User: The target is a transcriptional regulator of the Spx/MgsR family: MSVLFAEYPKCTTCQKAKKWLDAAGVSYEDRHIKEQNPSAEELKKWHQMSRLPLKKFFNTSGLLYKSMGLKDKLPGMSEEEQYALLATDGMLVKRPIVVGDDFVLVGFKEADWEKQLAGQQ

The starting design is a 67-residue minibinder: EIVLYEEQLERYAYIVEIIKKNPKAKFKNFRDFRRWMIREWELEEDEPSDEFEDTGIVVFRDYILSQ

Modelled complex:
């Protein structure tokens, strides 16, 4: 089974996650989160499939999130507005993201990734 | 041997500018500085990324301690 691995190659967390995927033998398609940024439609599908709060899809410790004042603005935005916002710049999007057939993992959390991905051959 | 990439370099510059505008800001150690950064970004405990932490270490080591 092959999963989508949306990541930023310069991000050290993404580099750790990639090494983990390789060591675990997981087949993945590598997608550059900035150069091939997710669309609003993709983000909506991933969000619904993940069952996570939409805030988890934002790179909250990033400069762009901070400089745009998004902590204060997001509560006043609809989910559709938030999907559109995330789609404007991949650097706003939390990374890495793994998208499988019926699950989505957001951010690299080794225990969560092991539970979902271990034994995928 | 932490090497900062594009976004981290911009974050470094942003933090340095804030510190320069607050000349009375003093930090006893990295833990004190880290706490200040988390407050400045208004982050929850689980939100700092590895890249955020790395930027903080480099600012503390290369700017704050060099002053």
């Amino acid at each position: 089974m092959s999963v989508l691995f949306a990541e930023y190659p310069k991000c050290t967390t993404c580099q750790k996650a990639k090494k983990w995927l390789d060591a675990a033998g997981v087949s993945y398609e590598d997608r550059h989160i900035k150069e091939q940024n997710p669309s609003a439609e993709e983000l909506k599908k991933w969000h619904q499939m993940s069952r996570l709060p939409l805030k988890k899809f934002f790179n909250t410790s990033g400069l762009l999130y901070k400089s745009m004042g998004l902590k204060d603005k997001l509560p006043g935005m609809s989910e559709e507005e938030q999907y559109a916002l995330l789609a404007t710049d991949g650097m706003l999007v939390k990374r890495p993201i793994v998208v499988g057939d019926d699950f989505v993992l957001v951010g690299f959390k080794e225990a969560d990734w092991e539970k979902q991905l271990a034994g995928q051959q | 041997e932490i090497v900062l990439y594009e976004e981290q370099l911009e974050r470094y510059a942003y933090i340095v500018e804030i510190i320069k505008k607050n000349p009375k800001a003093k930090f006893k150690n990295f833990r004190d500085f880290r706490r200040w950064m988390i407050r400045e970004w208004e982050l929850e405990e689980d939100e700092p990324s590895d890249e955020f932490e790395d930027t903080g270490i480099v600012v503390f080591r290369d700017y704050i301690l060099s002053q």

What does the site look like?

Model: It centres on two target stretches, Lys10 to Thr13 and Thr60 to Leu63, each running from a loop into a helix. Nearby, the target's Lys16, Lys55, Lys56, Lys66, Lys71 and Arg95 supply positive charge. The binder presents a largely acidic surface from three helices and their loops. All structures and outcomes here are predicted, not measured, and real binding may differ.

User: The starting design is our first parent sequence. Binder Glu44 forms a salt bridge with target Lys71, while binder Glu51, in helix 3, touches target Cys11 and hydrogen-bonds to Thr12 and Thr13. Rate Glu44→Ile + Glu51→Asn: helps, hurts, or neutral?

Model: It is predicted to hurt badly, and no reliable bound arrangement emerges. Glu51 meets backbone at the start of a target helix, a favorable spot for negative charge, which shorter, neutral Asn probably suits less well. Losing Glu44 may also contribute.

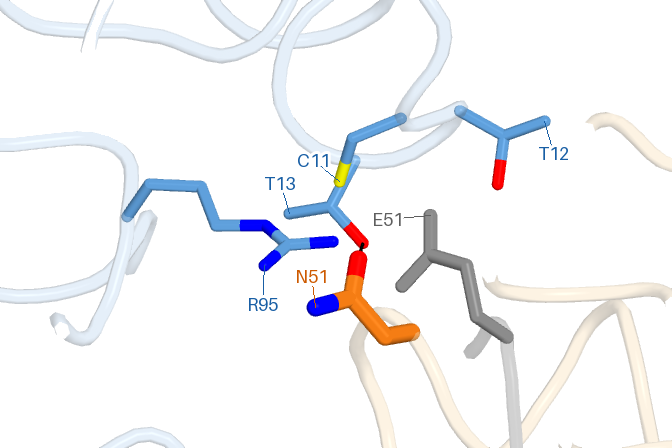
Glu51→Asn, with the old side chain gray, the new one orange, and target Cys11, Thr12, Thr13 and Arg95 blue. Here and below, any dashes link polar atoms that lie close in one sampled model; the text goes by what most predictions agree on, which may be fewer bonds.

User: Next to Glu51, binder Phe52 rests against target Ser61. Glu51→Phe + Phe52→Lys would impair recognition of the target. True?

Model: True, predicted recognition is severely impaired, and the binder's placement is uncertain. Phe cannot reproduce the carboxylate's hydrogen bonds, and Lys may be unwelcome near such a basic surface.

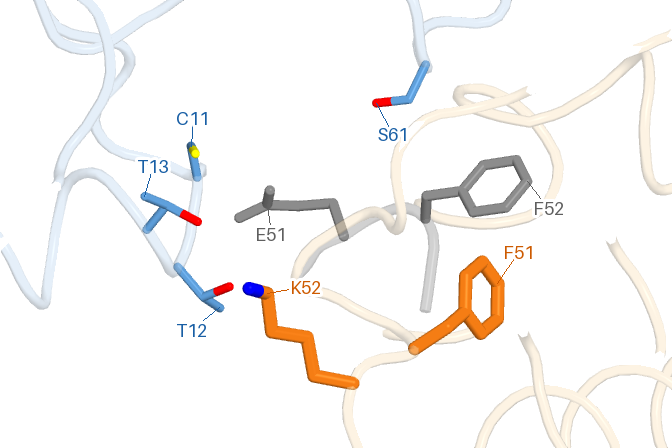
Glu51→Phe + Phe52→Lys overlaid on the parent's pose, with target Cys11, Thr12, Thr13 and Ser61.

User: Binder Glu40, in helix 2, hydrogen-bonds through its backbone to target Lys66. What happens to binding if we go with Glu40→Arg + Glu51→Leu?

Model: Predicted binding gets weaker, with no dependable view of the new contacts. Leu has no polar group for the target threonines, and Arg could repel target Lys66, so either mutation may be responsible.

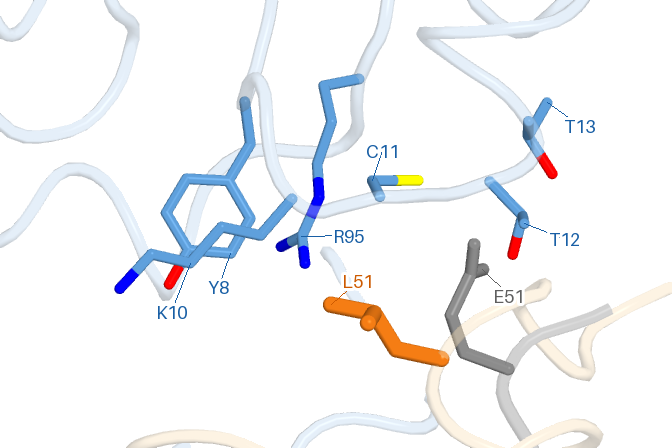
Glu51→Leu beside target Cys11, Thr12, Thr13 and Arg95.

User: Binder loop residue Glu47 pairs with target Lys55 and hydrogen-bonds to Thr60. Binder Asp50, in helix 3, does likewise with target Lys16 and Thr13. What does Glu47→Leu + Asp50→Thr do to the strength of the complex?

Model: It greatly weakens the modelled complex, which has no well-defined geometry. The likely cost is removing acids that each combine charge attraction with hydrogen bonding.

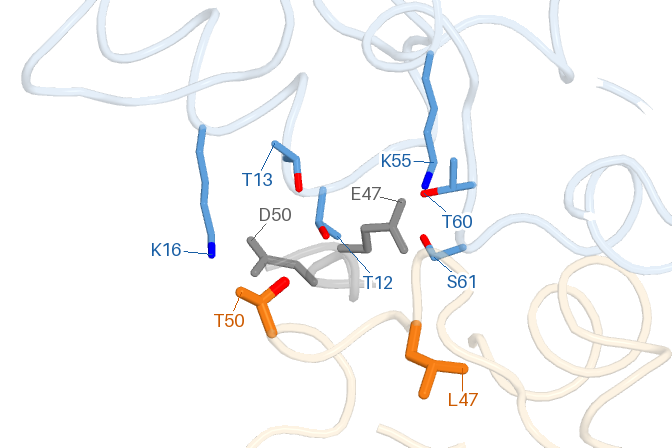
Glu47→Leu + Asp50→Thr overlaid on the parent's pose, with target Thr13, Lys16, Lys55 and Thr60.

User: Back to the binder pair facing target Cys11 to Thr13 and Ser61. Does Glu51→Thr + Phe52→Tyr help, hurt, or make no difference?

Model: It hurts in the prediction, leaving the contacts unresolved. Thr can hydrogen-bond but may lack the reach and charge to replace Glu. Tyr keeps the aromatic ring, though this trial cannot show that its hydroxyl is harmless.

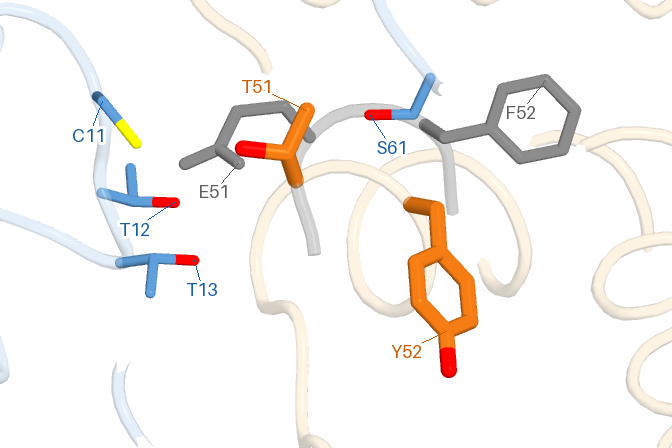
Glu51→Thr + Phe52→Tyr near target Cys11, Thr12, Thr13 and Ser61.

User: Binder Glu7, in helix 1, pairs with target Arg95, touches Met91 and hydrogen-bonds to the Leu63 backbone. Binder loop residue Glu42 lies near the like-charged target Asp72. Glu7→Val + Glu42→Asp would impair recognition. True?

Model: True, recognition is expected to suffer, and no clear docking appears. Val gives up the polar interactions of Glu7, while Asp presumably preserves any repulsion from target Asp72.

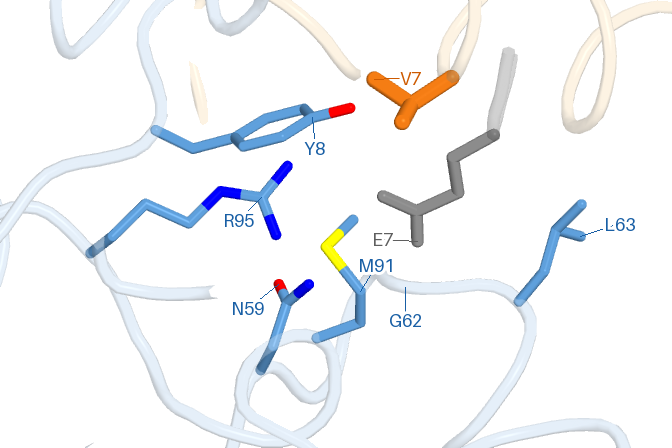
Glu7→Val among target Leu63, Met91 and Arg95.

User: Binder Arg11, in helix 1, hydrogen-bonds to the target Ser61 backbone, and binder Asp50 holds target Thr13 and Lys16. What happens with Arg11→Lys + Asp50→Leu?

Model: Computed binding gets much weaker, and the binder cannot be placed reliably. Lys retains the positive charge, so the lost acid is the more obvious suspect, but the effects are not separated.

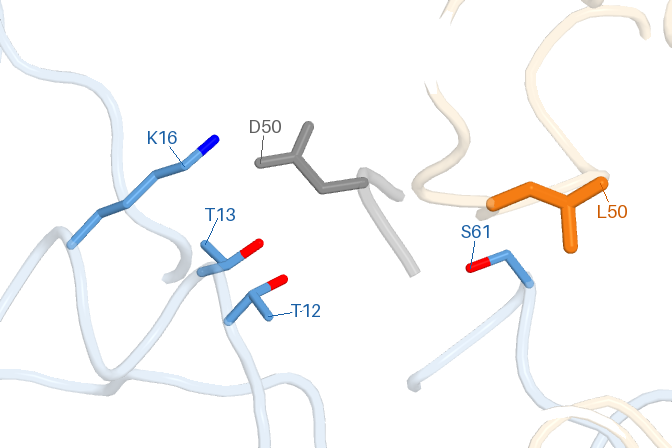
Asp50→Leu overlaid on the parent's pose, with target Thr12, Thr13 and Lys16.

User: Take the binder glutamates by target Arg95 and Asp72 again. What does Glu7→Arg + Glu42→Thr do to the strength of the complex?

Model: It is predicted to weaken it sharply, with no trustworthy contacts. Arg probably turns attraction to target Arg95 into repulsion, outweighing any relief from neutralizing binder position 42.

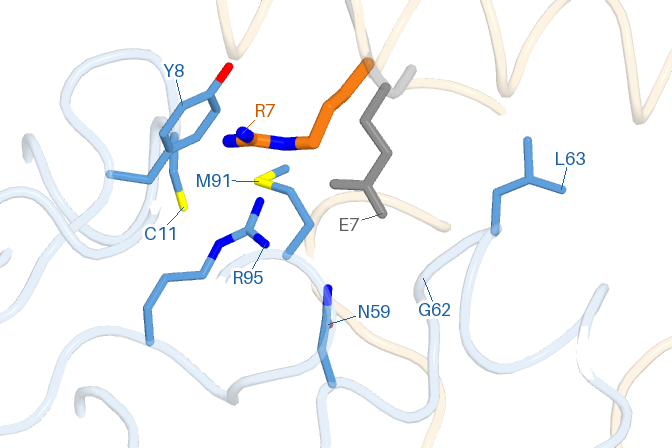
Glu7→Arg overlaid on the parent's pose, with target Leu63, Met91 and Arg95.

User: Binder Trp41, in helix 2, lies against target Ser61 and Lys66 and hydrogen-bonds to the Gly62 backbone. Binder loop residue Leu43 covers target Thr60 and Ser61. Rate Trp41→Ser + Leu43→Tyr: helps, hurts, or neutral?

Model: It hurts modelled binding greatly, and the docking is unclear. Ser is probably too small to replace an indole that supplies both a broad surface and a hydrogen bond. Tyr may also fit poorly in Leu's place.

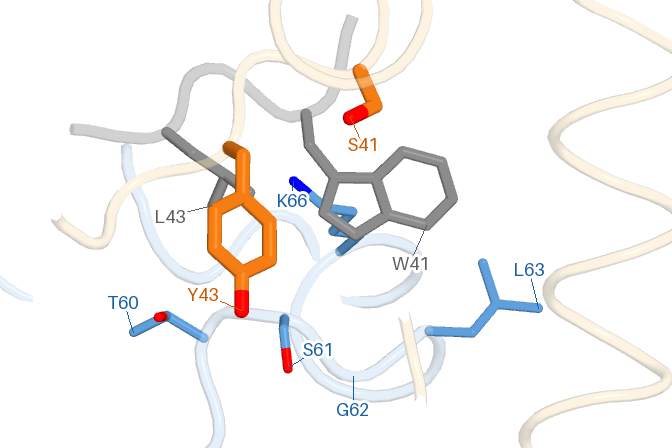
Trp41→Ser + Leu43→Tyr beside target Thr60, Ser61, Gly62 and Lys66.

User: Binder Glu6, in helix 1, pairs with target Lys10, and binder Glu47 contacts target Lys55 and Thr60. Glu6→Gln + Glu47→Asp would impair recognition. True?

Model: True, predicted recognition declines, without a settled interface. Both mutations are conservative, but Gln drops a charge, and Asp may be too short to reach both target partners.

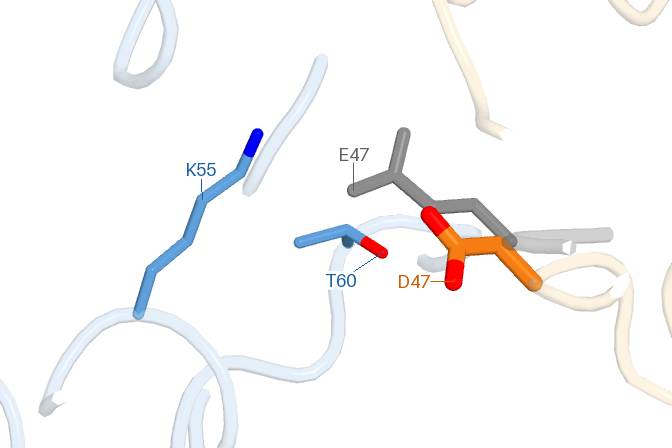
Glu47→Asp with target Lys55 and Thr60.

User: Binder Glu7 and Glu47 form salt bridges with target Arg95 and Lys55, respectively. What happens to binding with Glu7→Tyr + Glu47→Gln?

Model: It is expected to get weaker, and the new contacts are uncertain. Both replacements can hydrogen-bond, which suggests that polarity cannot substitute for charge at one or both positions. Tyr's bulk could matter too.

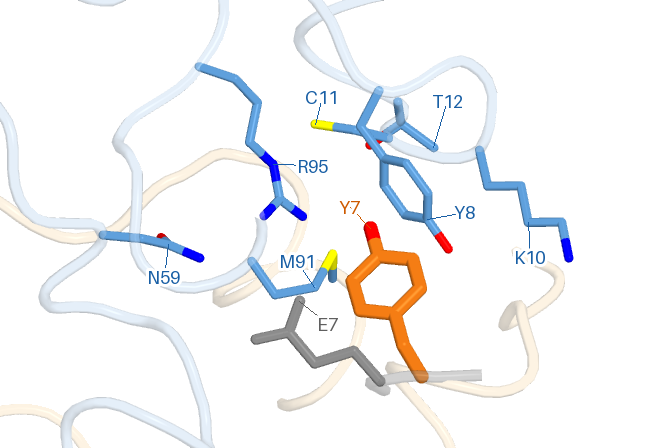
Glu7→Tyr near target Tyr8, Asn59, Met91 and Arg95.

User: Binder Tyr5, in the loop before helix 1, leans on target Lys10. Binder Asp54, in helix 3, only grazes target Thr12. What does Tyr5→Phe + Asp54→Ser do to the strength of the complex?

Model: Nothing notable in the prediction, so the parent sequence is still the starting design. Phe touches target Tyr8 as well as Lys10, and Ser makes no consistent contact. Binder Glu6 loses its salt bridge, and binder Glu51 its bond to the target Thr13 backbone. The gains and losses may cancel.

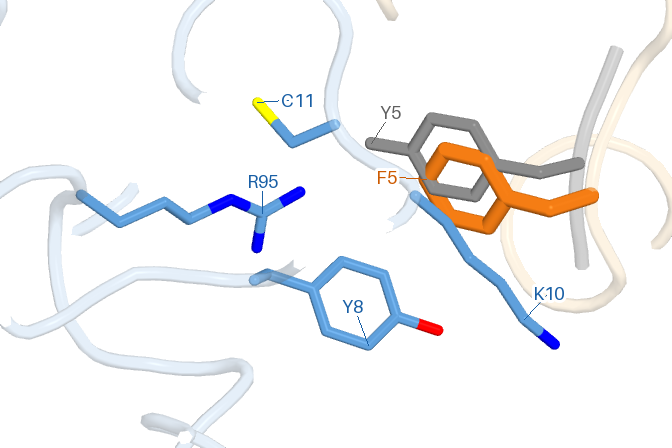
Tyr5→Phe beside target Tyr8 and Lys10.

User: Binder Asp50 and Glu51 together engage target Cys11, Thr12, Thr13 and Lys16. How does Asp50→Tyr + Glu51→Phe rate: helpful, harmful, or neutral?

Model: Very harmful to predicted binding, with no convincing bound structure. Bulky rings replace neighboring carboxylates, probably dismantling the polar network at the start of the target helix.

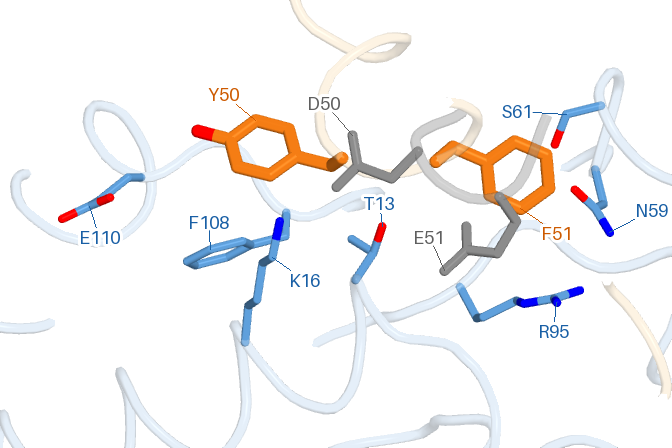
Asp50→Tyr + Glu51→Phe with target Thr13, Lys16, Ser61 and Arg95.

User: Binder Arg11 and Trp41 hydrogen-bond to the target backbone at Ser61 and Gly62, respectively. Arg11→Gln + Trp41→Glu would impair recognition. True?

Model: True, computed recognition falls steeply, and the interface is poorly defined. Losing the indole is a plausible cause, since even this basic target may need packing rather than another acid there. Gln's share is unknown.

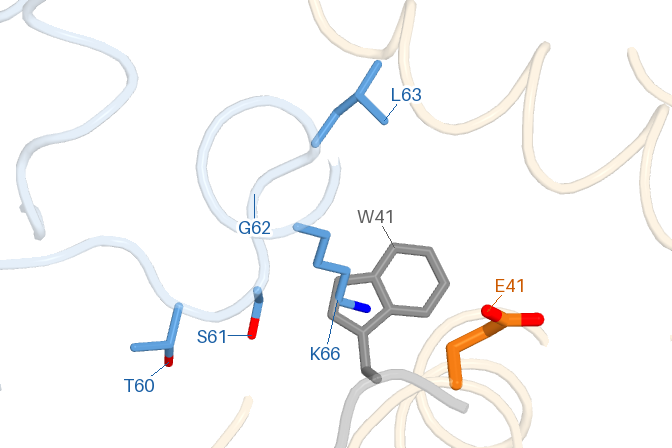
Trp41→Glu near target Ser61, Gly62 and Lys66.

User: Binder Trp41 covers target Ser61 and Lys66, while binder Asp50 reaches target Thr13 and Lys16. What happens if we go with Trp41→Asn + Asp50→Leu?

Model: Modelled binding gets far weaker, with no secure placement. The pair probably loosens the binder's hold on both central target stretches at once.

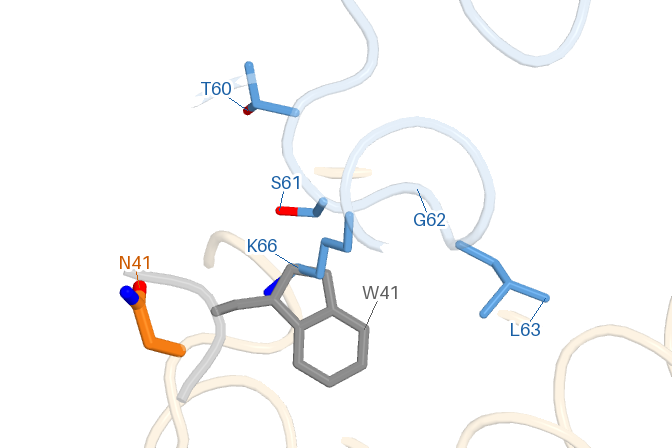
Trp41→Asn beside target Ser61, Gly62 and Lys66.

User: Binder Tyr5 touches target Lys10, and binder Asp54 scarcely reaches target Thr12. What does Tyr5→Asn + Asp54→Glu do to the strength of the complex?

Model: It strengthens the predicted complex, and this becomes the parent sequence. Asn stays against target Lys10 and hydrogen-bonds to its backbone. Glu hydrogen-bonds to target Thr12, probably thanks to its extra methylene. Together these seem to outweigh the loss of binder Glu6's salt bridge, though neither mutation can be credited alone.

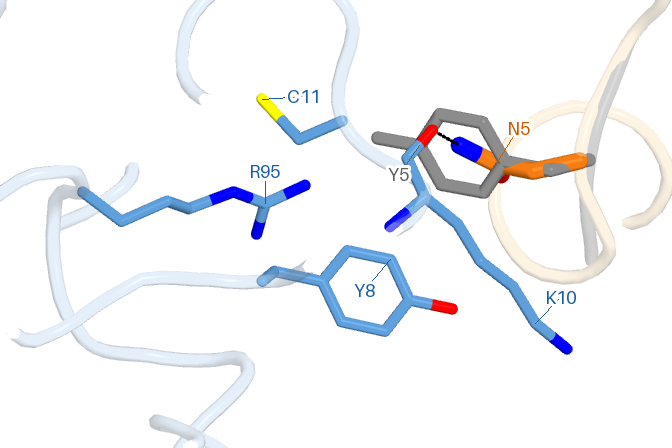
Tyr5→Asn with target Tyr8, Lys10 and Cys11.

User: In this new parent, binder Arg11 bonds to the target Ser61 backbone, and binder loop residue Ser49 bonds to that same serine through both backbone and side chain. Rate Arg11→Met + Ser49→Asp: helps, hurts, or neutral?

Model: It helps predicted binding greatly, and both mutations are kept. Met settles against target Gly62 and Leu63, while Asp retains a side-chain hydrogen bond to target Ser61. Binder Glu6 regains its salt bridge, and binder Tyr14 and Glu40 add packing against target Ser67 and Lys66, respectively. Nonpolar contact from Met and a more negative binder may both contribute, but their shares are unresolved.

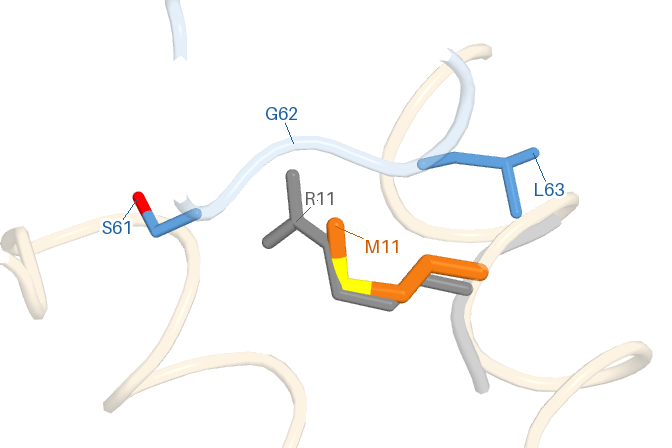
Arg11→Met beside target Ser61, Gly62 and Leu63.

User: Which design is best overall?

Model: The one carrying Tyr5→Asn + Arg11→Met + Ser49→Asp + Asp54→Glu, predicted to bind far better than the start: EIVLNEEQLEMYAYIVEIIKKNPKAKFKNFRDFRRWMIREWELEEDEPDDEFEETGIVVFRDYILSQ

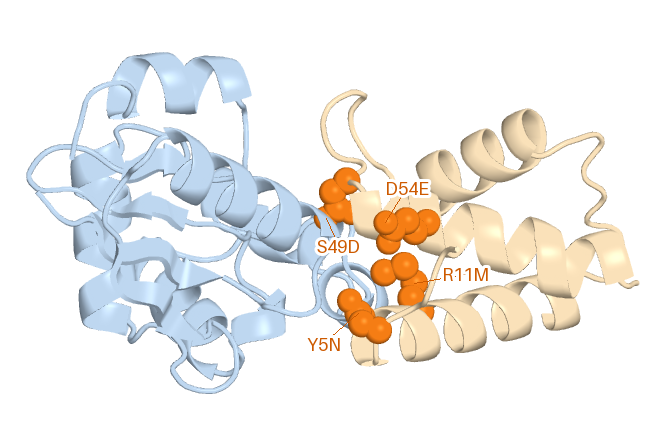
The final complex, with the target pale blue, the binder pale orange, and side chains that differ from the start as orange spheres.

User: What does this target want from a binder?

Model: The predictions favor well-placed acids. Binder Asp50, Glu51 and Glu54 gather around target Thr12, Thr13 and Lys16, while binder Glu7 and Glu47 pair with target Arg95 and Lys55. Some salt bridges look dispensable: binder Glu44's is absent from the best design, and Glu6's disappears in one improved variant.

Along target Thr60 to Ser67, the favored design packs large side chains: binder Met11, Tyr14, Trp41, Leu43 and Phe52. Short polar residues, binder Asn5 and Asp49, hydrogen-bond to target Lys10 and Ser61.

Because every trial pairs mutations, individual roles remain inferences. Still, the predictions argue against removing the acids at binder positions 7, 47, 50 and 51, shrinking Trp41, or adding positive charge at the interface. They favor keeping those anchors while refining the reach, packing and charge of their neighbors.